Engineer: A tyrosine sits on a helix of our target, an alphaproteobacterial thioesterase, with a phenylalanine and an arginine close by. The binder lays its sheet against that patch.

The target sequence is MPVLKVSGDFVTQEPGFYDENGTALAFFYYRNCDRASDIFLDTVGVGEQARREINRSTYSATANLVVADSVPQNTPLRFEICVTRIGGKSFGYRTQMFNAANDTCYATYDSVAVCMDMTGPTPIPLPDDVRDQLGNYML

The starting binder is MSKLEKLKEKIKERVKKIVGDSPKVEVQIYEEEDNLEIGVQIRKDEKTYLIVFVYENGKPFLIKITSGEFKNSELVKKIKEAVKEVLE

Computed backbone of the complex, before any changes:
Amino acid sequence: MPVLKVSGDFVTQEPGFYDENGTALAFFYYRNCDRASDIFLDTVGVGEQARREINRSTYSATANLVVADSVPQNTPLRFEICVTRIGGKSFGYRTQMFNAANDTCYATYDSVAVCMDMTGPTPIPLPDDVRDQLGNYML
Amino acid sequence: MSKLEKLKEKIKERVKKIVGDSPKVEVQIYEEEDNLEIGVQIRKDEKTYLIVFVYENGKPFLIKITSGEFKNSELVKKIKEAVKEVLE
Repeated sequence: MPVLKVSGDFVTQEPGFYDENGTALAFFYYRNCDRASDIFLDTVGVGEQARREINRSTYSATANLVVADSVPQNTPLRFEICVTRIGGKSFGYRTQMFNAANDTCYATYDSVAVCMDMTGPTPIPLPDDVRDQLGNYML
Repeated sequence: MSKLEKLKEKIKERVKKIVGDSPKVEVQIYEEEDNLEIGVQIRKDEKTYLIVFVYENGKPFLIKITSGEFKNSELVKKIKEAVKEVLE
């Protein structure tokens, strides 16, 4: 199974996540998908821990969000993340937002990240350990 | 009106000068330790555009989010400059 499953206590009720009519704004989808993506990035060795310990991180090159369905207020969430491509210095990944209790998909968040040595900062080739981890989630 | 809400309104006003009054513009800002995230949502016709600026150690990240390919990179540049000017 080539997806990382992410669940937990996601913050679904922040100011500005919903408009005055109770409709979720794009910022709701972005923030929650990005938070789930941060867990994935840490899992593959280019997240907060790598940034803190060895100055290894990523820069976001592009992102694209497609909203498939409205999310009612107070809906528990879960995410699935997979790798969509592996390049020399960059990789693509897809984060999907689901209802925590079923297979309703609310949004798909596709990102391209560039691996960085933050001491420069400068783009670097994907380290072998990162490349191996990304392979575990490749579609 | 809080300091944060005043900043949101300034950014919203500047974005409206760029895109006009017809699109619906929403602005959200989050502050965390060394991070500042500024989201600008523009809804025009049936399309939603979200542009997110993340300041981390003084460097913004630019994220384009559309239901399709974002067609006007000049628009994004103008919004980026407007946000920068409000923050200065």

Analyst: All the structures and binding outcomes here are computed, not measured. Each mutant is compared with the parent, meaning the best design so far.

Engineer: Binder Lys64, on strand 4, only grazes target Ala63 and Asn64. Is K64E bad news for binding?

Analyst: Yes, predicted binding suffers, so the lysine stays. Glutamate still brushes Ala63. The charge reversal may be responsible, but such faint contacts don't explain the loss.

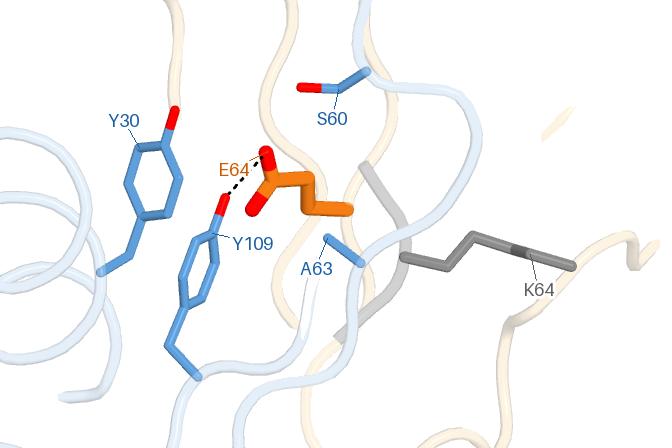
K64E near target Tyr30, Ser60, Ala63 and Tyr109, with the old side chain gray, the new one orange and target residues blue. Each close-up shows one of several predicted models, with close polar atoms joined by dashes; the description keeps to bonds found in a majority of the models.

Engineer: On strand 1, binder Gln28 rests against target Gly16 and Phe27. Does Q28T make it bind better?

Analyst: Yes, predicted binding goes up sharply, and this becomes the parent. Threonine lies against target Phe17 and Phe27, while binder Glu37 gains contact with target Phe27 and Tyr30. A short, branched side chain suits a strand and probably lets the sheet settle closer to these rings.

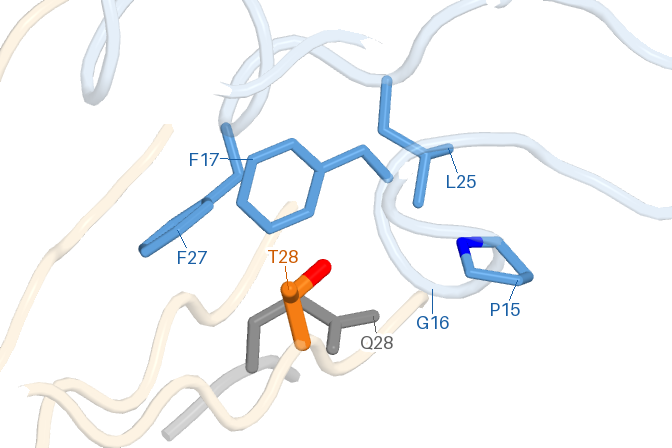
Q28T with target Pro15, Gly16, Phe17, Leu25 and Phe27.

Engineer: Binder Ile38, on strand 2, hardly reaches target Phe27. Does I38V leave affinity intact?

Analyst: Yes, predicted affinity is intact, and the parent stands. Valine makes no lasting contact with the target, so the missing methyl group was probably contributing little.

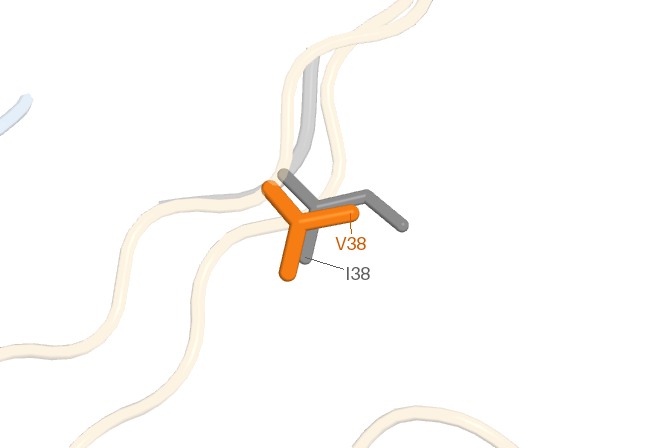
I38V, with no target residue near enough to draw.

Engineer: Binder Glu32, in a loop, forms a salt bridge with target Arg35. Pick the word for E32M: stronger or weaker?

Analyst: Neither; the prediction is about equal, so it isn't adopted here. Methionine leans on target Arg31, and that packing may offset the lost charge pair.

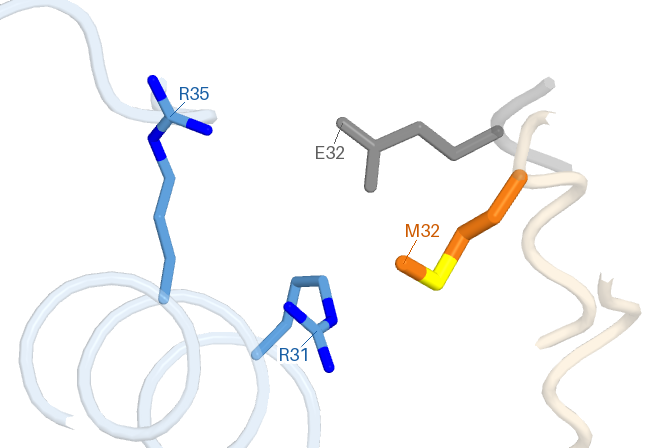
E32M with target Arg31 and Arg35.

Engineer: Binder Gln41, on strand 2, touches target Leu25 and hydrogen-bonds to the backbone of Ala26. What happens with Q41E?

Analyst: Binding is predicted to stay level, and glutamine remains. Glutamate keeps both interactions and also packs against Ala26. The two side chains are nearly the same shape, which seems to matter more here than charge.

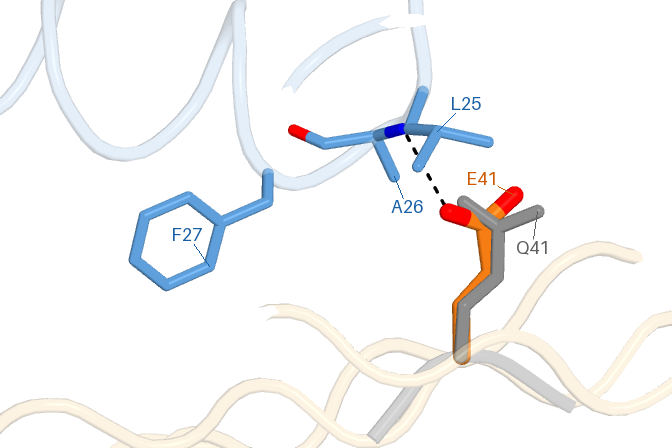
Q41E with target Leu25, Ala26 and Phe27.

Engineer: In the current parent, binder Ile63 on strand 4 has no consistent contact with the target. Is I63K worth it?

Analyst: Probably, yes. A gain in binding is predicted, making this the new parent. Lysine forms a salt bridge with target Asp34 and a hydrogen bond to target Tyr30. Reaching that acid apparently outweighs sitting near the positive charge of target Arg31.

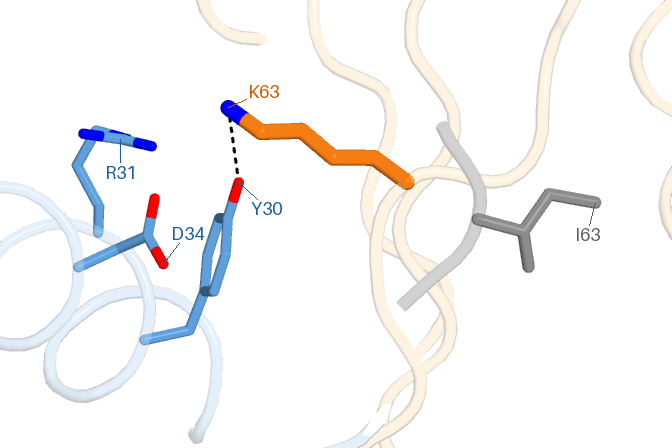
I63K with target Tyr30, Arg31 and Asp34.

Engineer: Binder Glu37, on strand 2, lies against target Phe27 and Tyr30, hydrogen-bonds to that tyrosine and pairs with Arg31. Is E37G bad news?

Analyst: Yes, predicted binding suffers badly, so glutamate stays. Glycine holds none of those contacts, and binder Lys63 and Lys64 lose their hydrogen bonds to target Tyr30 and Ser60, respectively. The glutamate likely organizes this polar cluster, though glycine may also loosen the strand.

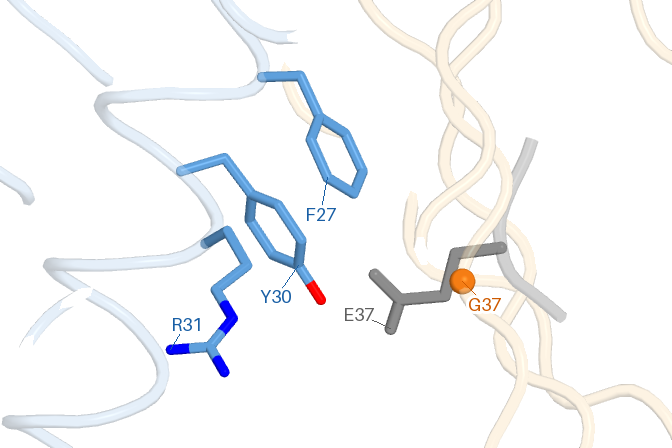
E37G with target Phe27, Tyr30 and Arg31.

Engineer: The binder has its own Tyr30, on strand 1, nestled among target Val11, Glu14, Phe17, Phe27 and Arg31. Does Y30K improve binding?

Analyst: No, it is predicted to bind far worse, and the tyrosine is retained. Lysine gains a salt bridge with Glu14 and still touches Phe27, but loses Val11, Phe17 and Arg31. A thin, flexible chain probably cannot fill the space that a broad ring covers, even with a charge partner available.

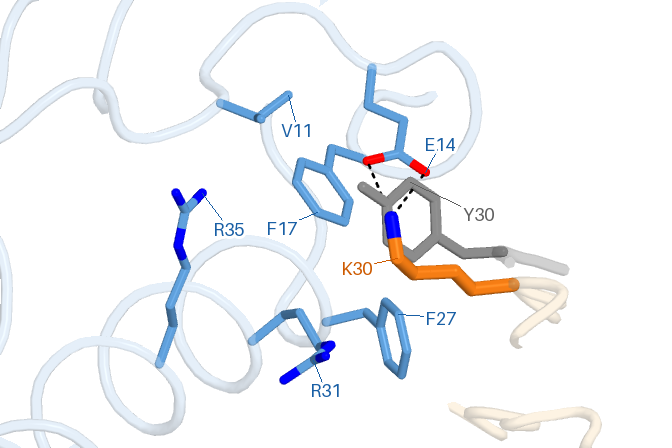
Y30K with target Val11, Glu14, Phe17, Phe27, Arg31 and Arg35.

Engineer: Binder Glu32 now pairs with target Arg31 and Arg35. Binder Thr66, on strand 4, skims target Ala63, Leu65 and Tyr109, and Ser67, in the following loop, makes a backbone hydrogen bond with that alanine. Does E32M/T66I/S67N leave affinity intact?

Analyst: Predicted affinity actually increases, and all three changes enter the parent. Met32 rests on target Arg31, and Ile66 packs against target Tyr30, Leu65 and Tyr109. Asn67 keeps the Ala63 bond while touching Leu65 and hydrogen-bonding to its backbone. E32M alone was neutral in an earlier parent, which suggests a closer fit around Leu65 as the reason, but no single change can be credited.

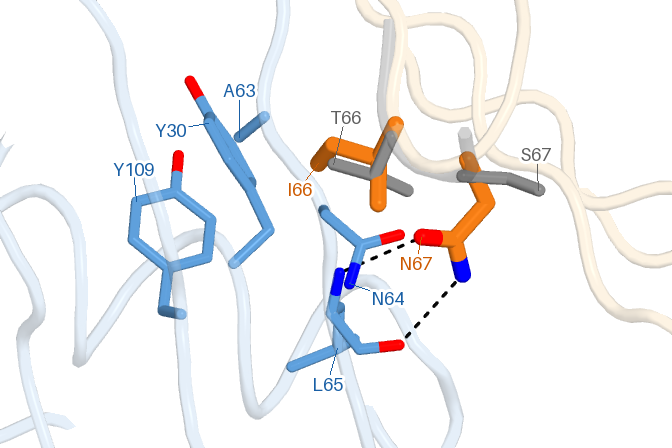
The T66I/S67N changes with target Tyr30, Ala63, Asn64, Leu65 and Tyr109.

Engineer: Binder Phe70 sits in a loop with no regular partner on the target. Is F70L stronger or weaker?

Analyst: Neither; modelled binding is about equal, and the parent is unchanged. Leucine reaches target Thr62, but that contact is presumably too peripheral to count for much.

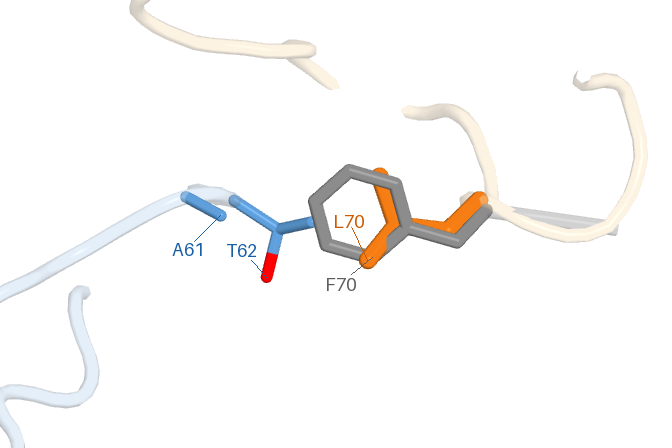
F70L with target Ala61 and Thr62.

Engineer: Binder Glu26, on strand 1, lies against target Leu25. What happens to binding with E26S?

Analyst: It is expected to stay level, so we keep glutamate. Serine still touches Leu25, suggesting that this contact needs neither length nor charge. A salt bridge also appears between binder Lys24 and target Glu20, with no evident net benefit.

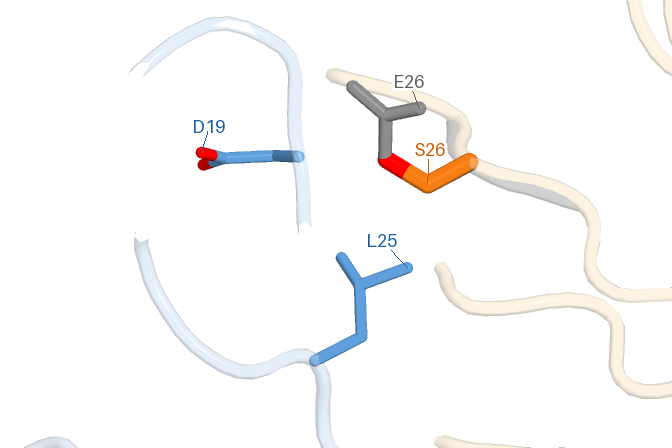
E26S with target Asp19 and Leu25.

Engineer: Back to binder Phe70, still without a steady contact. Is F70Y worth it?

Analyst: Not for binding; no change is expected, and phenylalanine stays. Tyrosine meets target Ala61 and Thr62, while binder Ile66 slips off target Tyr30. As with leucine, extra contact from this loop seems to buy little.

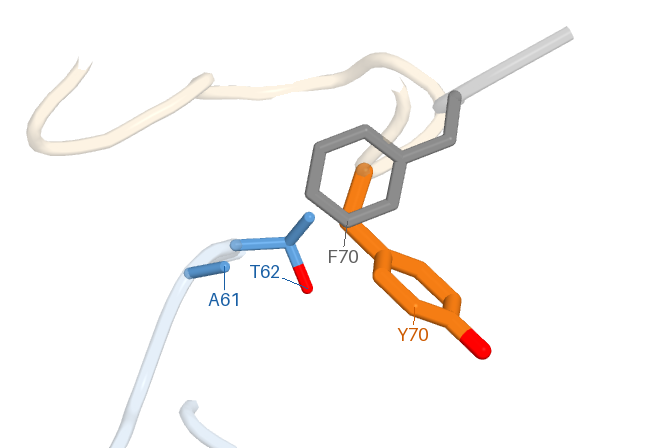
F70Y with target Ala61 and Thr62.

Engineer: Binder Lys8, on helix 1, just brushes target Gly16. Is K8E bad news?

Analyst: No, the prediction is neutral, and the parent stands. Glutamate has no persistent target contact. This position is probably too far out for its charge to matter.

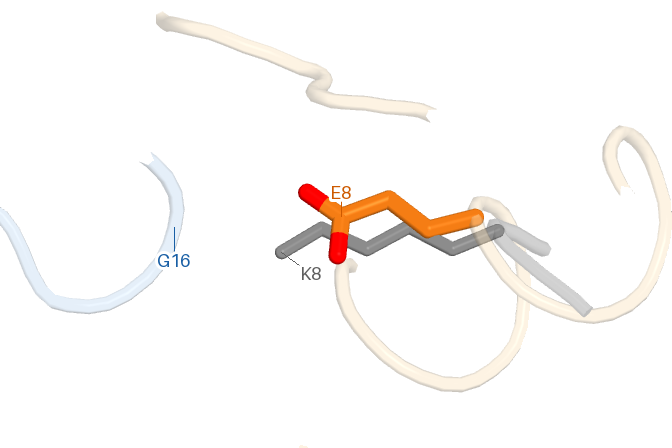
K8E with target Gly16.

Engineer: Binder Lys63 pairs with target Asp34 and hydrogen-bonds to target Tyr30, close to Arg31. Does K63R make it bind better?

Analyst: No, predicted binding stays about the same, so lysine remains. Arginine loses the tyrosine bond but keeps the Asp34 salt bridge, still near Arg31. That suggests the charge pair is the useful feature that both have over isoleucine.

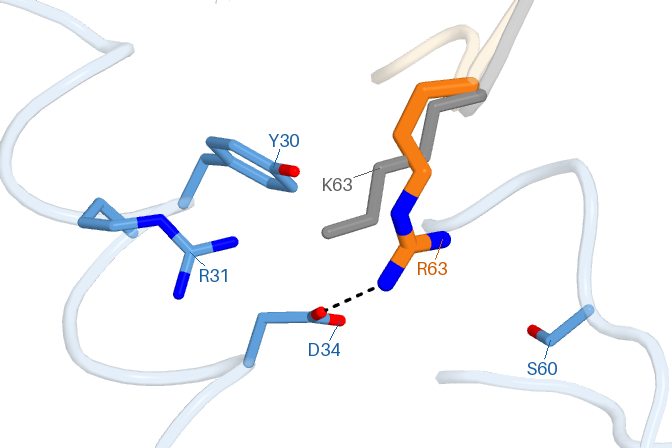
K63R with target Tyr30, Arg31, Asp34 and Ser60.

Engineer: Binder Leu50, on strand 3, packs against target Ala26, Phe27 and Tyr30. Binder Ile65, on strand 4, makes backbone hydrogen bonds with target Ala61 and Ala63, and its neighbor Ile66 touches target Tyr30, Leu65 and Tyr109. Does L50R/I65Y/I66A leave affinity intact?

Analyst: No, predicted affinity drops steeply, and none of these is kept. The mutant cannot be placed reliably on the target, so its contacts are unknown. Arginine could bury a charge in a nonpolar patch, tyrosine could crowd the paired strands, and alanine could leave a gap. Their effects can't be separated.

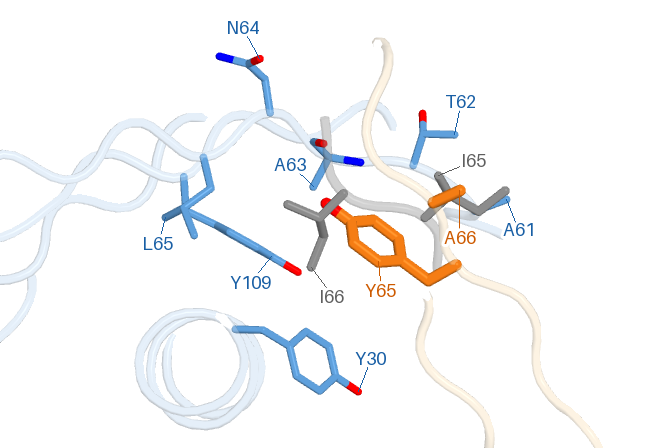
The I65Y/I66A changes overlaid on the parent's pose, with target Tyr30, Ala61, Thr62, Ala63, Asn64, Leu65 and Tyr109.

Engineer: Take binder Ile66 alone, against target Tyr30, Leu65 and Tyr109. Is I66V stronger or weaker?

Analyst: Neither; computed binding is about equal, and isoleucine stays. Valine keeps Leu65 but no longer reaches either tyrosine. A branched nonpolar side chain against the leucine appears to be enough.

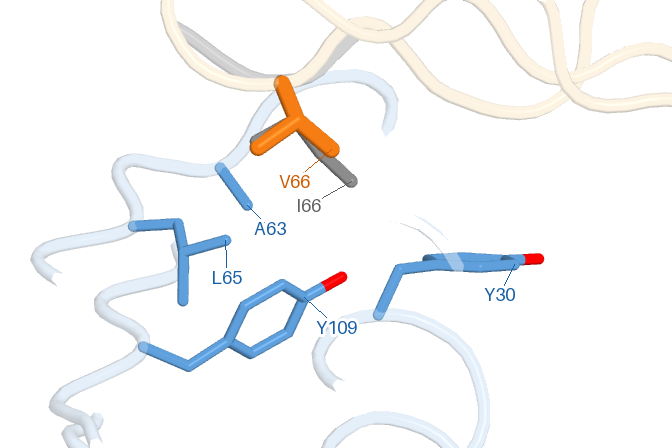
I66V with target Tyr30, Ala63, Leu65 and Tyr109.

Engineer: Which design comes out best overall?

Analyst: The one carrying Q28T/E32M/I63K/T66I/S67N. It is predicted to bind far better than the starting binder, with a confidently modelled interface.

Its sequence is MSKLEKLKEKIKERVKKIVGDSPKVEVTIYEMEDNLEIGVQIRKDEKTYLIVFVYENGKPFLKKIINGEFKNSELVKKIKEAVKEVLE

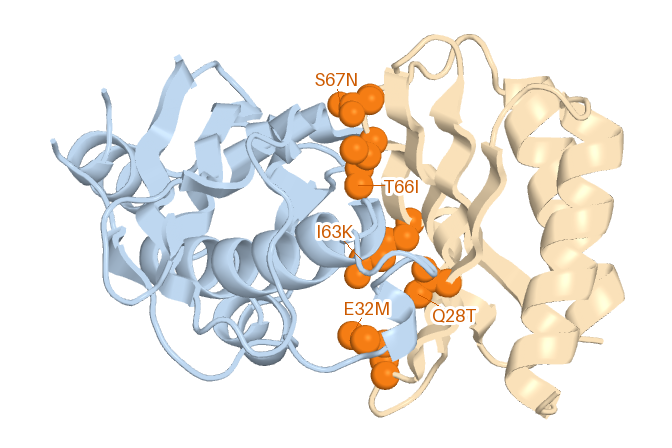
The final complex, with the target pale blue, the binder pale orange and side chains that differ from the start as orange spheres.

Engineer: So what does this target want from a binder?

Analyst: The predictions favor close cover of the target's Phe17, Phe27 and Tyr30. On the binder, that means a compact threonine at 28 and a broad aromatic ring at 30. Leu50 and Val52 add nonpolar packing, though neither was changed alone.

Beside that patch, they favor matched charges: binder Glu37 against target Arg31 and Tyr30, and lysine or arginine at binder position 63 against target Asp34. Binder Lys64 also reaches Asp34 in the final model.

Along the target's strand, the favored design makes backbone hydrogen bonds from binder positions 65 and 67 to target Ala61 and Ala63, with isoleucine or valine at 66 against target Leu65. Binder positions 8, 26, 32, 38, 41 and 70 tolerate the changes tried.

The predictions argue against trading the binder's Tyr30 ring for a lysine salt bridge, stripping away Glu37, reversing the charge at 64, or making the combined L50R/I65Y/I66A change.